Antibody Fv variants against coenzyme PQQ synthesis protein D

Target, PqqD from Eubacteriales: MDRNTLIHLKKQISVTDLSGEKVMIDFDSGKYYMLKGVGNDIWDLIQSDITAGEIINKLLSEYDVTEDVCTSSVFTFLTKLKEIEFID

Starting Fv, with heavy (HC) and light (LC) chains each numbered sequentially: VH: EVQLVESGGGLVQPGGSLRLSCAASGFKLKDFGNHWVRQAPGKGLEWLGEIDTGDGDTDYADSVKGRFTISADTSKNTAYLQMNSLRAEDTAVYYCARSTGFMPGLGLQYWGQGTLVTVSS VL: DIQMTQSPSSLSASVGDRVTITCRASQDIDDYLAWYQQKPGKAPKLLIYSADSLQSGVPSRFSGSGSGTDFTLTISSLQPEDFATYYCQQEYDYPYTFGQGTKVEIK

Modelled complex:
Amino acid sequence: MDRNTLIHLKKQISVTDLSGEKVMIDFDSGKYYMLKGVGNDIWDLIQSDITAGEIINKLLSEYDVTEDVCTSSVFTFLTKLKEIEFID
Amino acid sequence: EVQLVESGGGLVQPGGSLRLSCAASGFKLKDFGNHWVRQAPGKGLEWLGEIDTGDGDTDYADSVKGRFTISADTSKNTAYLQMNSLRAEDTAVYYCARSTGFMPGLGLQYWGQGTLVTVSS
Amino acid sequence: DIQMTQSPSSLSASVGDRVTITCRASQDIDDYLAWYQQKPGKAPKLLIYSADSLQSGVPSRFSGSGSGTDFTLTISSLQPEDFATYYCQQEYDYPYTFGQGTKVEIK
């Protein structure tokens, strides 16, 4: 995972609101994944193809965070999404 | 650079109280889970509790529930562990640790270096 | 509470050895397992999250596997800086319990 990595949704993922919290539902595995805070913003950004670097730059413009923290946090989250096969 | 710095440790008598602080730099407290973990001398790690800085919800291990309180002050970028009714078995190094608040289950990425609490007569 | 049991409690190994540490959960925790490395006098360091996801900056000789109740941390070729204590932690349900630790020592 680096800033040039293209983020592309591998499959359609249902997102629903359960008691005021956003939940991603993977019907292939039957598993649920909860989004919190900035995770929701990242999820909105990846609905169209985007690089990891573009995600980082947009978040740096919106939040008071250092580039190092933003980069590490985005990579950790996107690596999880790749592991569960939501993104390529 | 991300840094977490614990402070407030020291020597305290049984039944006493102590407040630990966890000051963050290099990032803001919002959107991160703040956890407290302790390690008694020569022993393993024990998770104590968490505060979700988004909604203020807290959860605690049974060993400290009712005696310890986790709180946060986002304007000071600092989390706190209030420890009451201290016992000898609470003697440990206390760490604060942070995870991304983007999704649960991503591990504890950031750790302080710890502060020693000694509970002894 | 979910109990996490590590095996072995300690091991001796030489530089270059393949090292395997296991962690067993008292109930199914899916893939909500993290591995940490801790050196004396230092805070723990995250190695692996979600059972098999490698944290940024962690060498590729570290790998994790497993799901459900049985999990493994593997060091493919042990290096001098890898002599430490290793902990697993579940993040499936509160309280987020740790294993008792596995100390990896120089043979």

All structures and outcomes here are computer predictions, and none has been measured in an assay.

1. What happens with HC Met103→Glu, HC Pro104→Asp, HC Gln109→Leu and LC Gln55→Glu? Result: Predicted affinity is far lower, with no reliable pose. In the starting design, CDR-H3 residues Met103 and Pro104 lie against target Phe77 and Met34 respectively, and both binder glutamines hydrogen-bond to target Thr76. Acids on this partly hydrophobic surface are probably costly to bury.

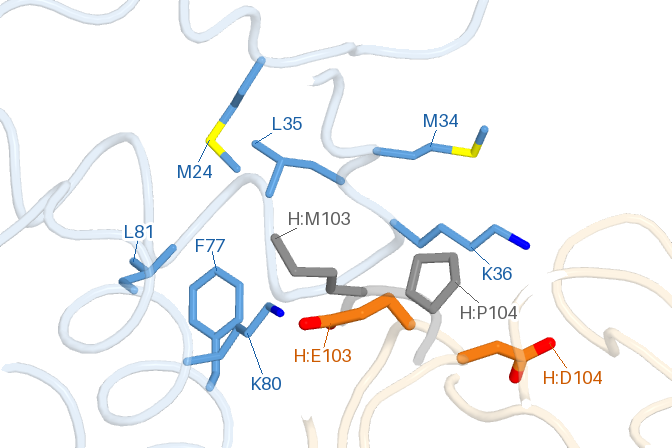
HC Met103→Glu and Pro104→Asp overlaid on the earlier pose near target Met34, Lys36, Phe77 and Lys80, with old side chains gray, new ones orange and target residues blue. In every panel, a dashed line is a polar contact in that particular model; the text counts only contacts that most of the models share.

2. How does the starting design respond to HC Lys30→Gly and HC Tyr110→Phe? Result: This variant is a much better predicted binder and becomes the best design so far. HC Phe110 in CDR-H3 rests on target Ser72, which the tyrosine only grazed. HC Lys30 had no steady contact, and with glycine there, neighbouring HC Leu29 reaches target Tyr63. Shedding a hydroxyl and a long charged side chain may allow closer packing.

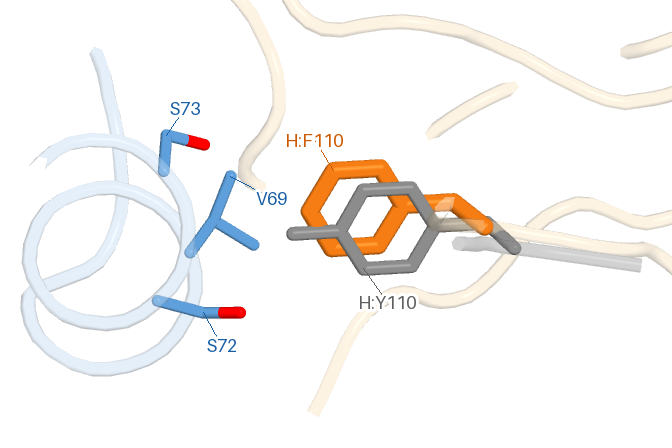
HC Tyr110→Phe beside target Val69, Ser72 and Ser73.

3. What follows from LC Asp52→Gly and LC Leu54→Val in CDR-L2? Result: Predicted affinity is higher, and both replacements are kept. LC Asp52 sat near target Glu83, so removing its charge plausibly relieves repulsion. LC residue 54 only brushes target Thr79 in either form.

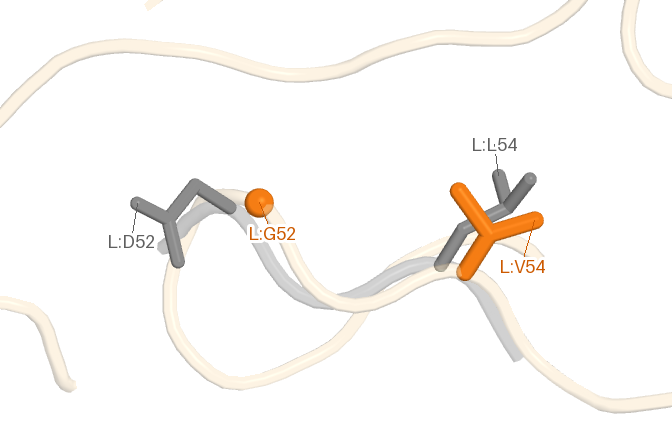
LC Asp52→Gly and Leu54→Val, with no target residue close enough to draw.

4. How does a variant with HC Leu29→Pro and HC Met103→Leu compare? Result: It is a much poorer predicted binder and docks differently. HC Leu29 in CDR-H1 packed against target Tyr63 and Val65, whereas the proline meets Glu62. HC residue 103 leaves target Phe77 and just grazes Ser73. Two hydrophobic anchors are lost, perhaps because proline reshapes its loop.

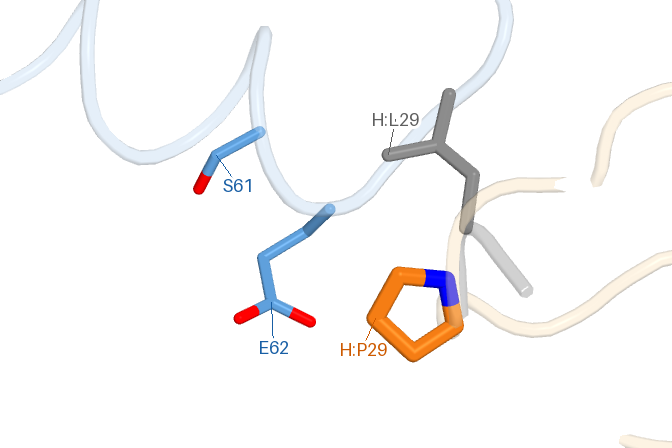
HC Leu29→Pro near target Ser61 and Glu62, with the old binder overlaid on the new pose.

5. What about HC Gly101→Asp, HC Met103→Phe, HC Pro104→Gly and LC Tyr96→Phe? Result: Predicted affinity falls sharply, and the placement is uncertain. HC Gly101 skimmed target Lys36 and Gly37, HC Met103 covered Phe77, and HC Pro104 leaned on Lys36. LC Tyr96 had no steady contact. Changing charge, bulk and flexibility together may distort CDR-H3.

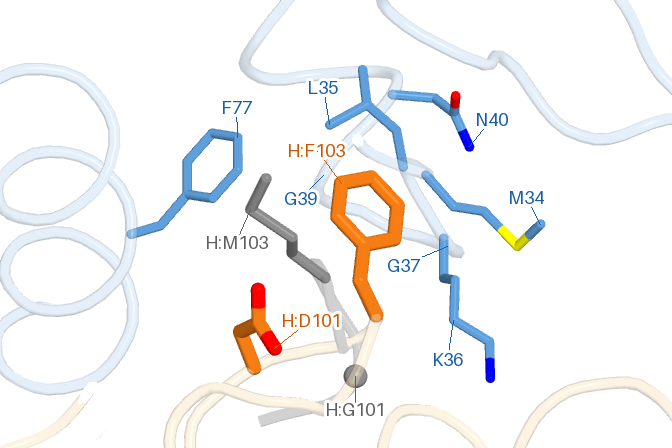
HC Met103→Phe and Gly101→Asp overlaid on the earlier pose near target Lys36, Gly37 and Phe77.

6. Where do HC Phe102→Leu and LC Ser53→Gly lead? Result: To a much poorer predicted binder. HC Leu102 keeps the backbone hydrogen bond to target Lys36 and still touches Val38, Gly39, Ile42, Ser73 and Phe77, while LC residue 53 remains peripheral. The contacts do not explain the drop, though leucine may fill this pocket less completely than an aromatic ring.

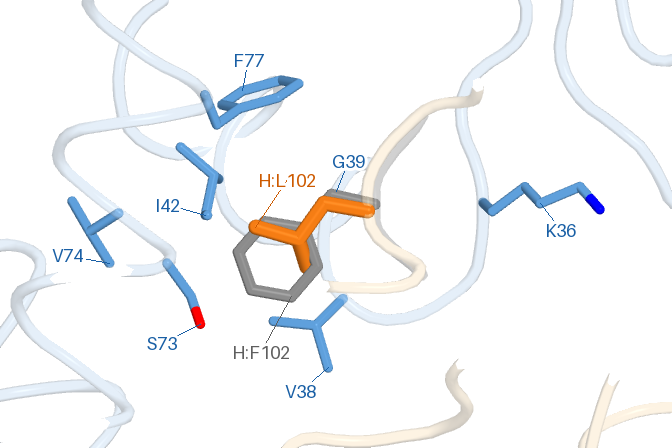
HC Phe102→Leu among target Lys36, Val38, Gly39, Ile42, Ser73 and Phe77.

7. What is the effect of HC Gly101→Ala with LC Ser53→Pro? Result: Predicted affinity is about the same, so neither is adopted. The alanine skims target Lys36 and Gly37 as glycine did, and the proline settles against Glu83. LC Gln55 gains a hydrogen bond to target Ser72 while HC Gln109 loses its packing on Thr76, changes that may cancel.

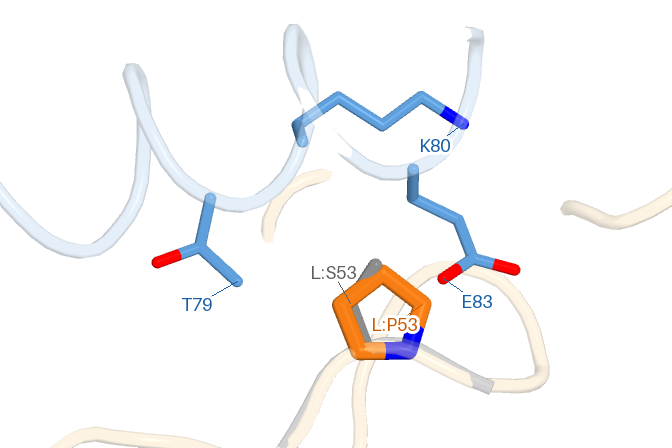
LC Ser53→Pro beside target Thr79, Lys80 and Glu83.

8. How do HC Thr100→Pro and HC Phe110→Tyr fare? Result: Predicted affinity is much lower. The proline still touches target Ser73, but HC residue 110 trades packing on Val69 for a hydrogen bond to Ser73, and HC Leu106 loses Phe77. The new bond apparently cannot repay the lost hydrophobic contact. This agrees with variant 2, although proline could also strain the loop.

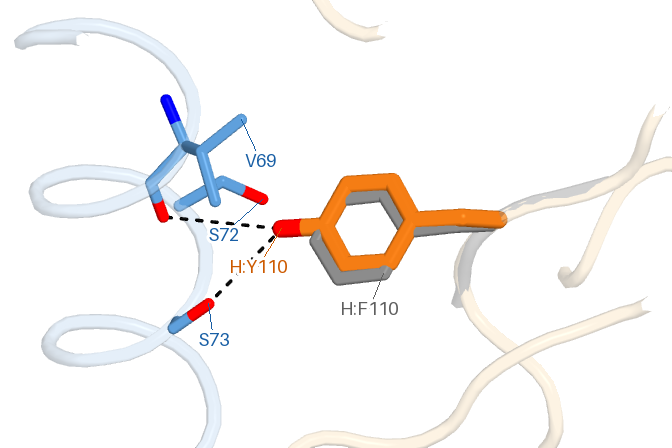
HC Phe110→Tyr beside target Val69, Ser72 and Ser73.

9. What comes of HC Phe27→Met, HC Gly33→Tyr, HC Asp52→Tyr and LC Tyr32→Glu? Result: The variant is a better predicted binder, and all four are carried forward. HC Met27 stays on target Val69. In CDR-H2, HC Tyr52 packs against target Lys36 where the aspartate formed a salt bridge, and HC Tyr33 grazes that lysine. LC residue 32 has no steady contact either way. HC Phe102 adds target Val74 and HC Met103 adds Leu35, suggesting that CDR-H3 sits more snugly.

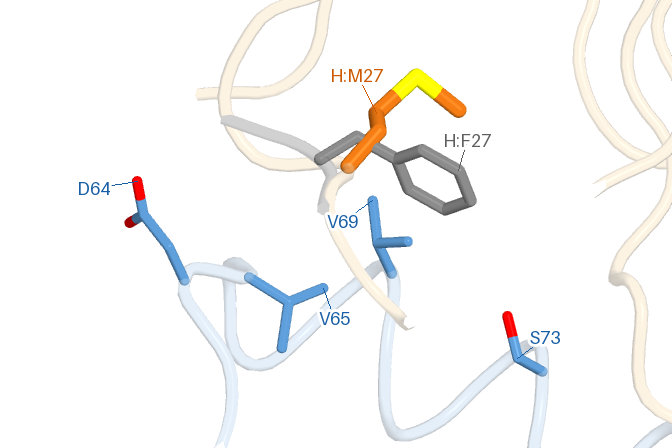
HC Phe27→Met near target Asp64, Val65, Val69 and Ser73.

10. What do HC Tyr52→Asp and LC Asp31→Glu do? Result: Predicted affinity is essentially unchanged, and the best design so far stands. HC Asp52 restores the salt bridge to target Lys36, while the longer LC Glu31 switches its bridge from target Lys80 to Lys31. The Val74 and Leu35 contacts disappear. Target Lys36 seems to accept either an acid or a ring as its partner.

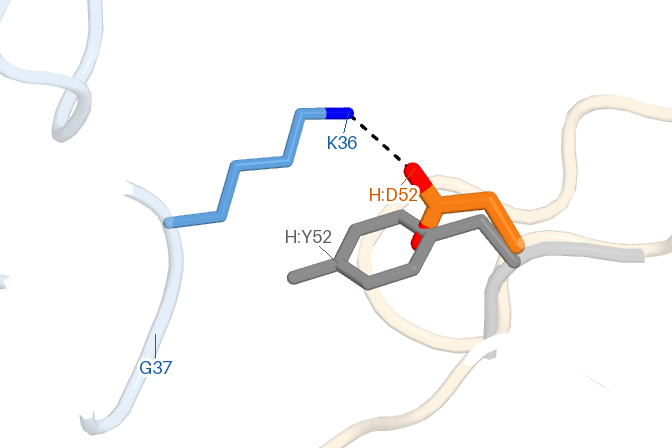
HC Tyr52→Asp beside target Lys36 and Gly37.

11. How do HC Gly26→Ser, HC Lys28→Tyr, HC Tyr52→Asn and LC Asp31→Tyr affect the design? Result: It becomes a far poorer predicted binder, with a shifted pose. CDR-H1 loses the backbone hydrogen bonds from HC Gly26 to target Thr66 and from HC Lys28 to Asp64, and HC Tyr28 lands on Ser73 and Thr76. HC Asn52 misses target Lys36, and LC Tyr31 gives up the Lys80 salt bridge for packing on Lys31. The lost polar links probably held the Fv in register.

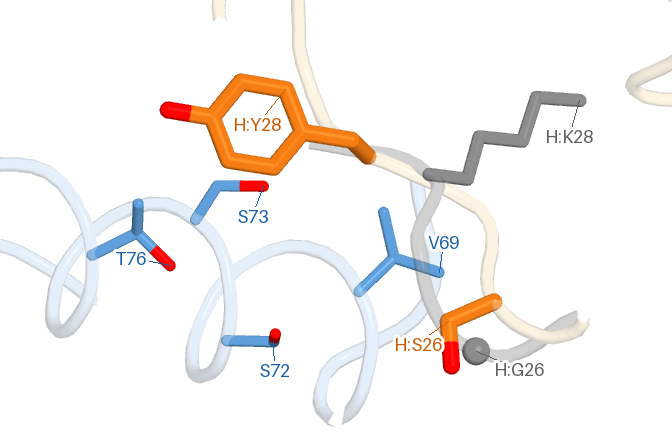
HC Lys28→Tyr and Gly26→Ser near target Val69, Ser73 and Thr76, with the old binder overlaid on the new pose.

12. What happens with HC Gly30→Asn, HC Leu106→Glu, LC Asp30→Ser and LC Ser53→Asn? Result: Predicted affinity drops steeply, and no dependable pose emerges. HC Leu106 in CDR-H3 lay across target Thr76, Phe77 and Lys80, a surface where a carboxylate would likely be partly buried. LC Ser30 also cannot keep the aspartate's salt bridge to target Lys31. The other two positions made only glancing contacts.

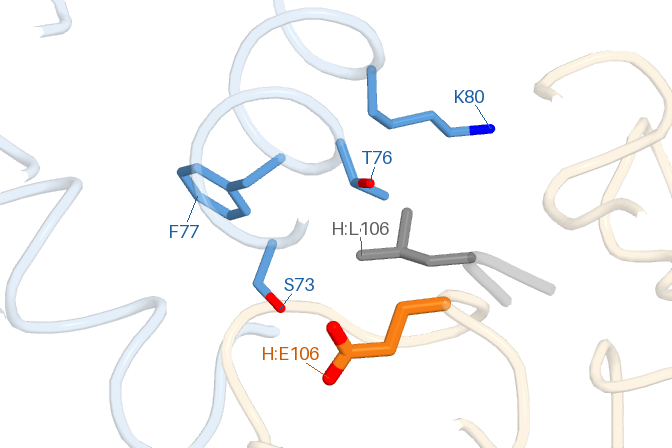
HC Leu106→Glu near target Thr76, Phe77 and Lys80.

13. What about the pair HC Thr100→Arg and HC Leu106→Thr? Result: This is a much poorer predicted binder, with no trustworthy placement. Arginine may be too large for the spot where HC Thr100 met target Ser73. At HC 106, threonine offers less hydrophobic surface than leucine for covering target Phe77.

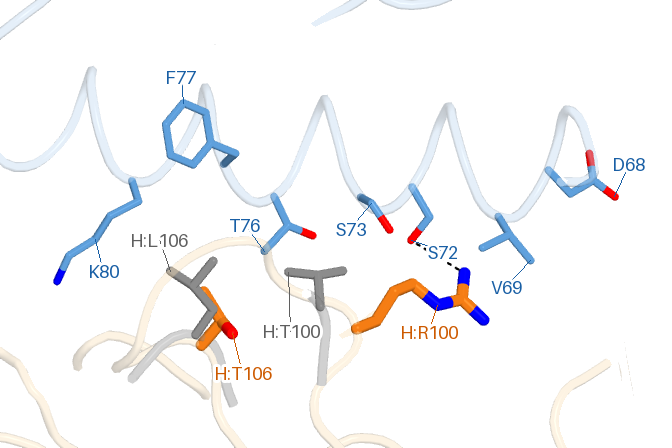
HC Thr100→Arg and Leu106→Thr near target Ser73, Thr76, Phe77 and Lys80.

14. How do HC Leu29→Ser, HC Tyr52→Asp, LC Gly52→Ser and LC Ser53→Lys compare with the best design so far? Result: Predicted affinity is far lower, and the pose is unresolved. HC Leu29 nestled among target Leu59, Tyr63, Val65 and Cys70, a hydrophobic patch that serine would barely cover. It is the main suspect, since HC Asp52 is tolerated in variant 10 and both LC positions only skirted the target.

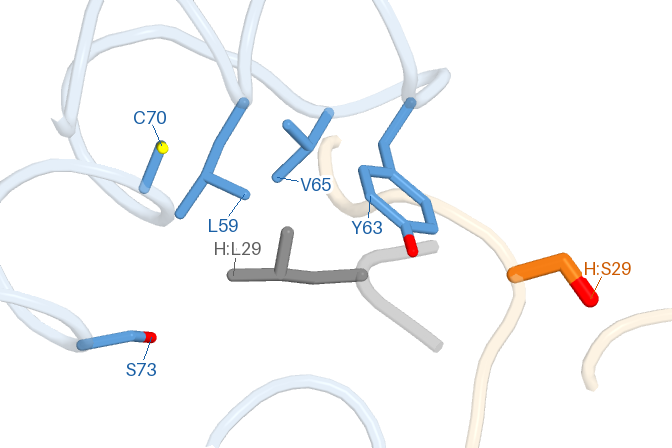
HC Leu29→Ser overlaid on the earlier pose among target Leu59, Tyr63, Val65 and Cys70.

15. What follows from HC Gly30→Thr, HC Gly101→Ile, HC Leu106→Gln and LC Asp30→Glu? Result: A much poorer predicted binder, which cannot be docked reliably. Both HC glycines lay close to the target, 30 by Val38 and Tyr63 and 101 by Lys36 and Gly37, so branched side chains may crowd them. HC 106 turns polar where leucine covered target Phe77. LC 30, the partner of target Lys31, keeps its charge.

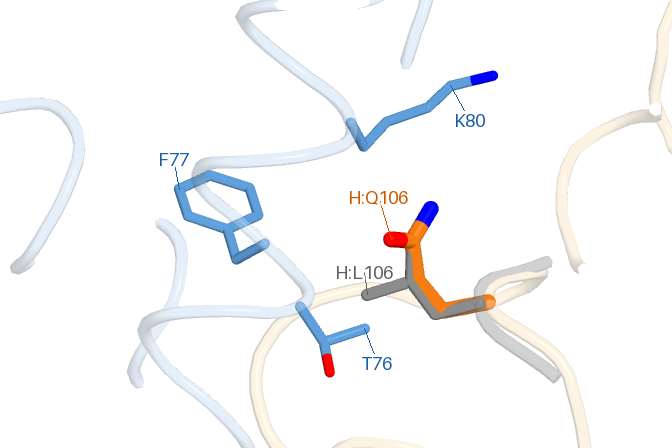
HC Leu106→Gln near target Thr76, Phe77 and Lys80.

16. What is the effect of HC Leu29→Ser with HC Met103→Glu? Result: Predicted affinity is much lower, and the Fv sits differently. HC Ser29 leaves the hydrophobic patch and only brushes target Glu62. HC Glu103 hydrogen-bonds to target Ser73, whereas methionine packed against Tyr33, Leu35 and Phe77. Polar residues appear unable to hold these two anchoring sites.

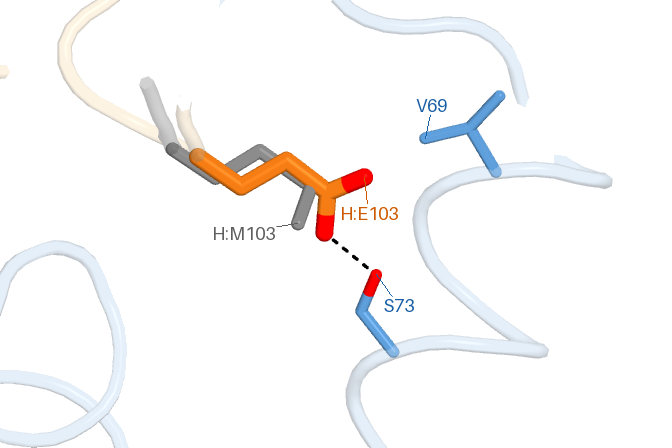
HC Met103→Glu near target Val69 and Ser73, with the old binder overlaid on the new pose.

17. How do HC Met27→Phe, HC Tyr52→Asp, LC Gly52→Ser and LC Val54→Leu fare? Result: The variant is a poorer predicted binder. HC Phe27 still meets target Val69, HC Asp52 forms its salt bridge with Lys36, and the LC residues graze Glu83 and Thr79 as before. Three replacements undo earlier ones, but the contacts reveal no clear cause.

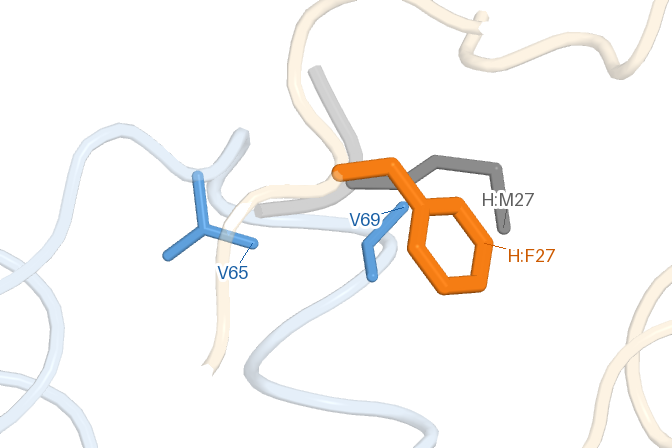
HC Met27→Phe beside target Val65 and Val69.

18. What comes of HC Tyr52→Ile, HC Met103→Leu, LC Asp31→Glu and LC Ser56→Arg? Result: Predicted affinity is lower. LC Arg56 in CDR-L2 keeps target Phe75, adds Thr71 and Ser72, and forms a salt bridge with Asp68. HC Leu103 retains methionine's partners, and LC Glu31 again switches from target Lys80 to Lys31. However, HC Ile52 loses target Lys36 and HC Val2 loses Val69, which may outweigh the gains.

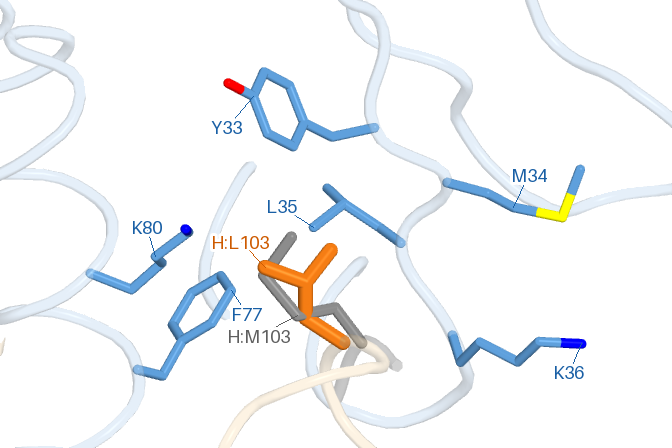
HC Met103→Leu among target Tyr33, Leu35, Phe77 and Lys80.

The best design overall is variant 9, which also carries the replacements from variants 2 and 3. It is a far better predicted binder than the starting design, with a confidently modelled interface.

Final sequence: VH: EVQLVESGGGLVQPGGSLRLSCAASGMKLGDFYNHWVRQAPGKGLEWLGEIYTGDGDTDYADSVKGRFTISADTSKNTAYLQMNSLRAEDTAVYYCARSTGFMPGLGLQFWGQGTLVTVSS VL: DIQMTQSPSSLSASVGDRVTITCRASQDIDDELAWYQQKPGKAPKLLIYSAGSVQSGVPSRFSGSGSGTDFTLTISSLQPEDFATYYCQQEYDYPYTFGQGTKVEIK

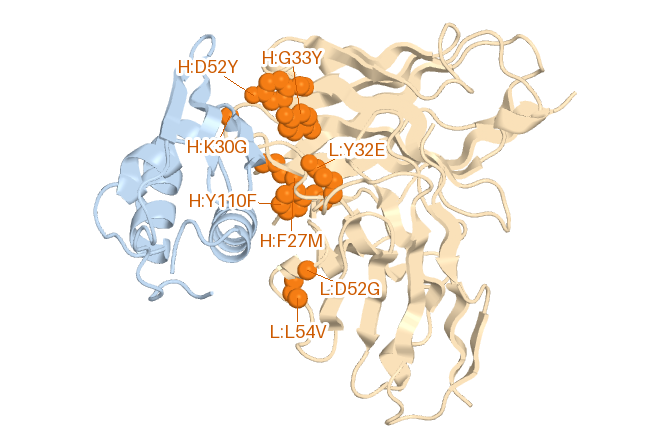
The final complex, with the target pale blue, the binder pale orange and side chains that differ from the start as orange spheres.

What does this target want from a binder? Every variant combines replacements, so individual preferences are inferred, but the predictions favor a hydrophobic CDR-H3 gathered around target Phe77. That means an aromatic ring at HC 102 in the pocket lined by Val38, Ile42 and Val74, methionine at HC 103 against Tyr33 and Leu35, and leucine at HC 106 across Thr76 and Lys80. They also favor phenylalanine at HC 110 by target Val69, and a second anchor, HC Leu29, among Leu59, Tyr63, Val65 and Cys70.

Around this core, the models favor keeping the CDR-H1 backbone bonds to target Asp64 and Thr66, and hydrogen bonds from LC Tyr49 and Gln55 to Thr76. Acids at LC 30 and 31 suit target Lys31 and Lys80, tyrosine or aspartate at HC 52 suits Lys36, and small residues fit at HC 30 and 101. The predictions argue against polar or charged side chains at HC 29, 103 and 106, proline or arginine at HC 100, and an acid at LC 52 near target Glu83.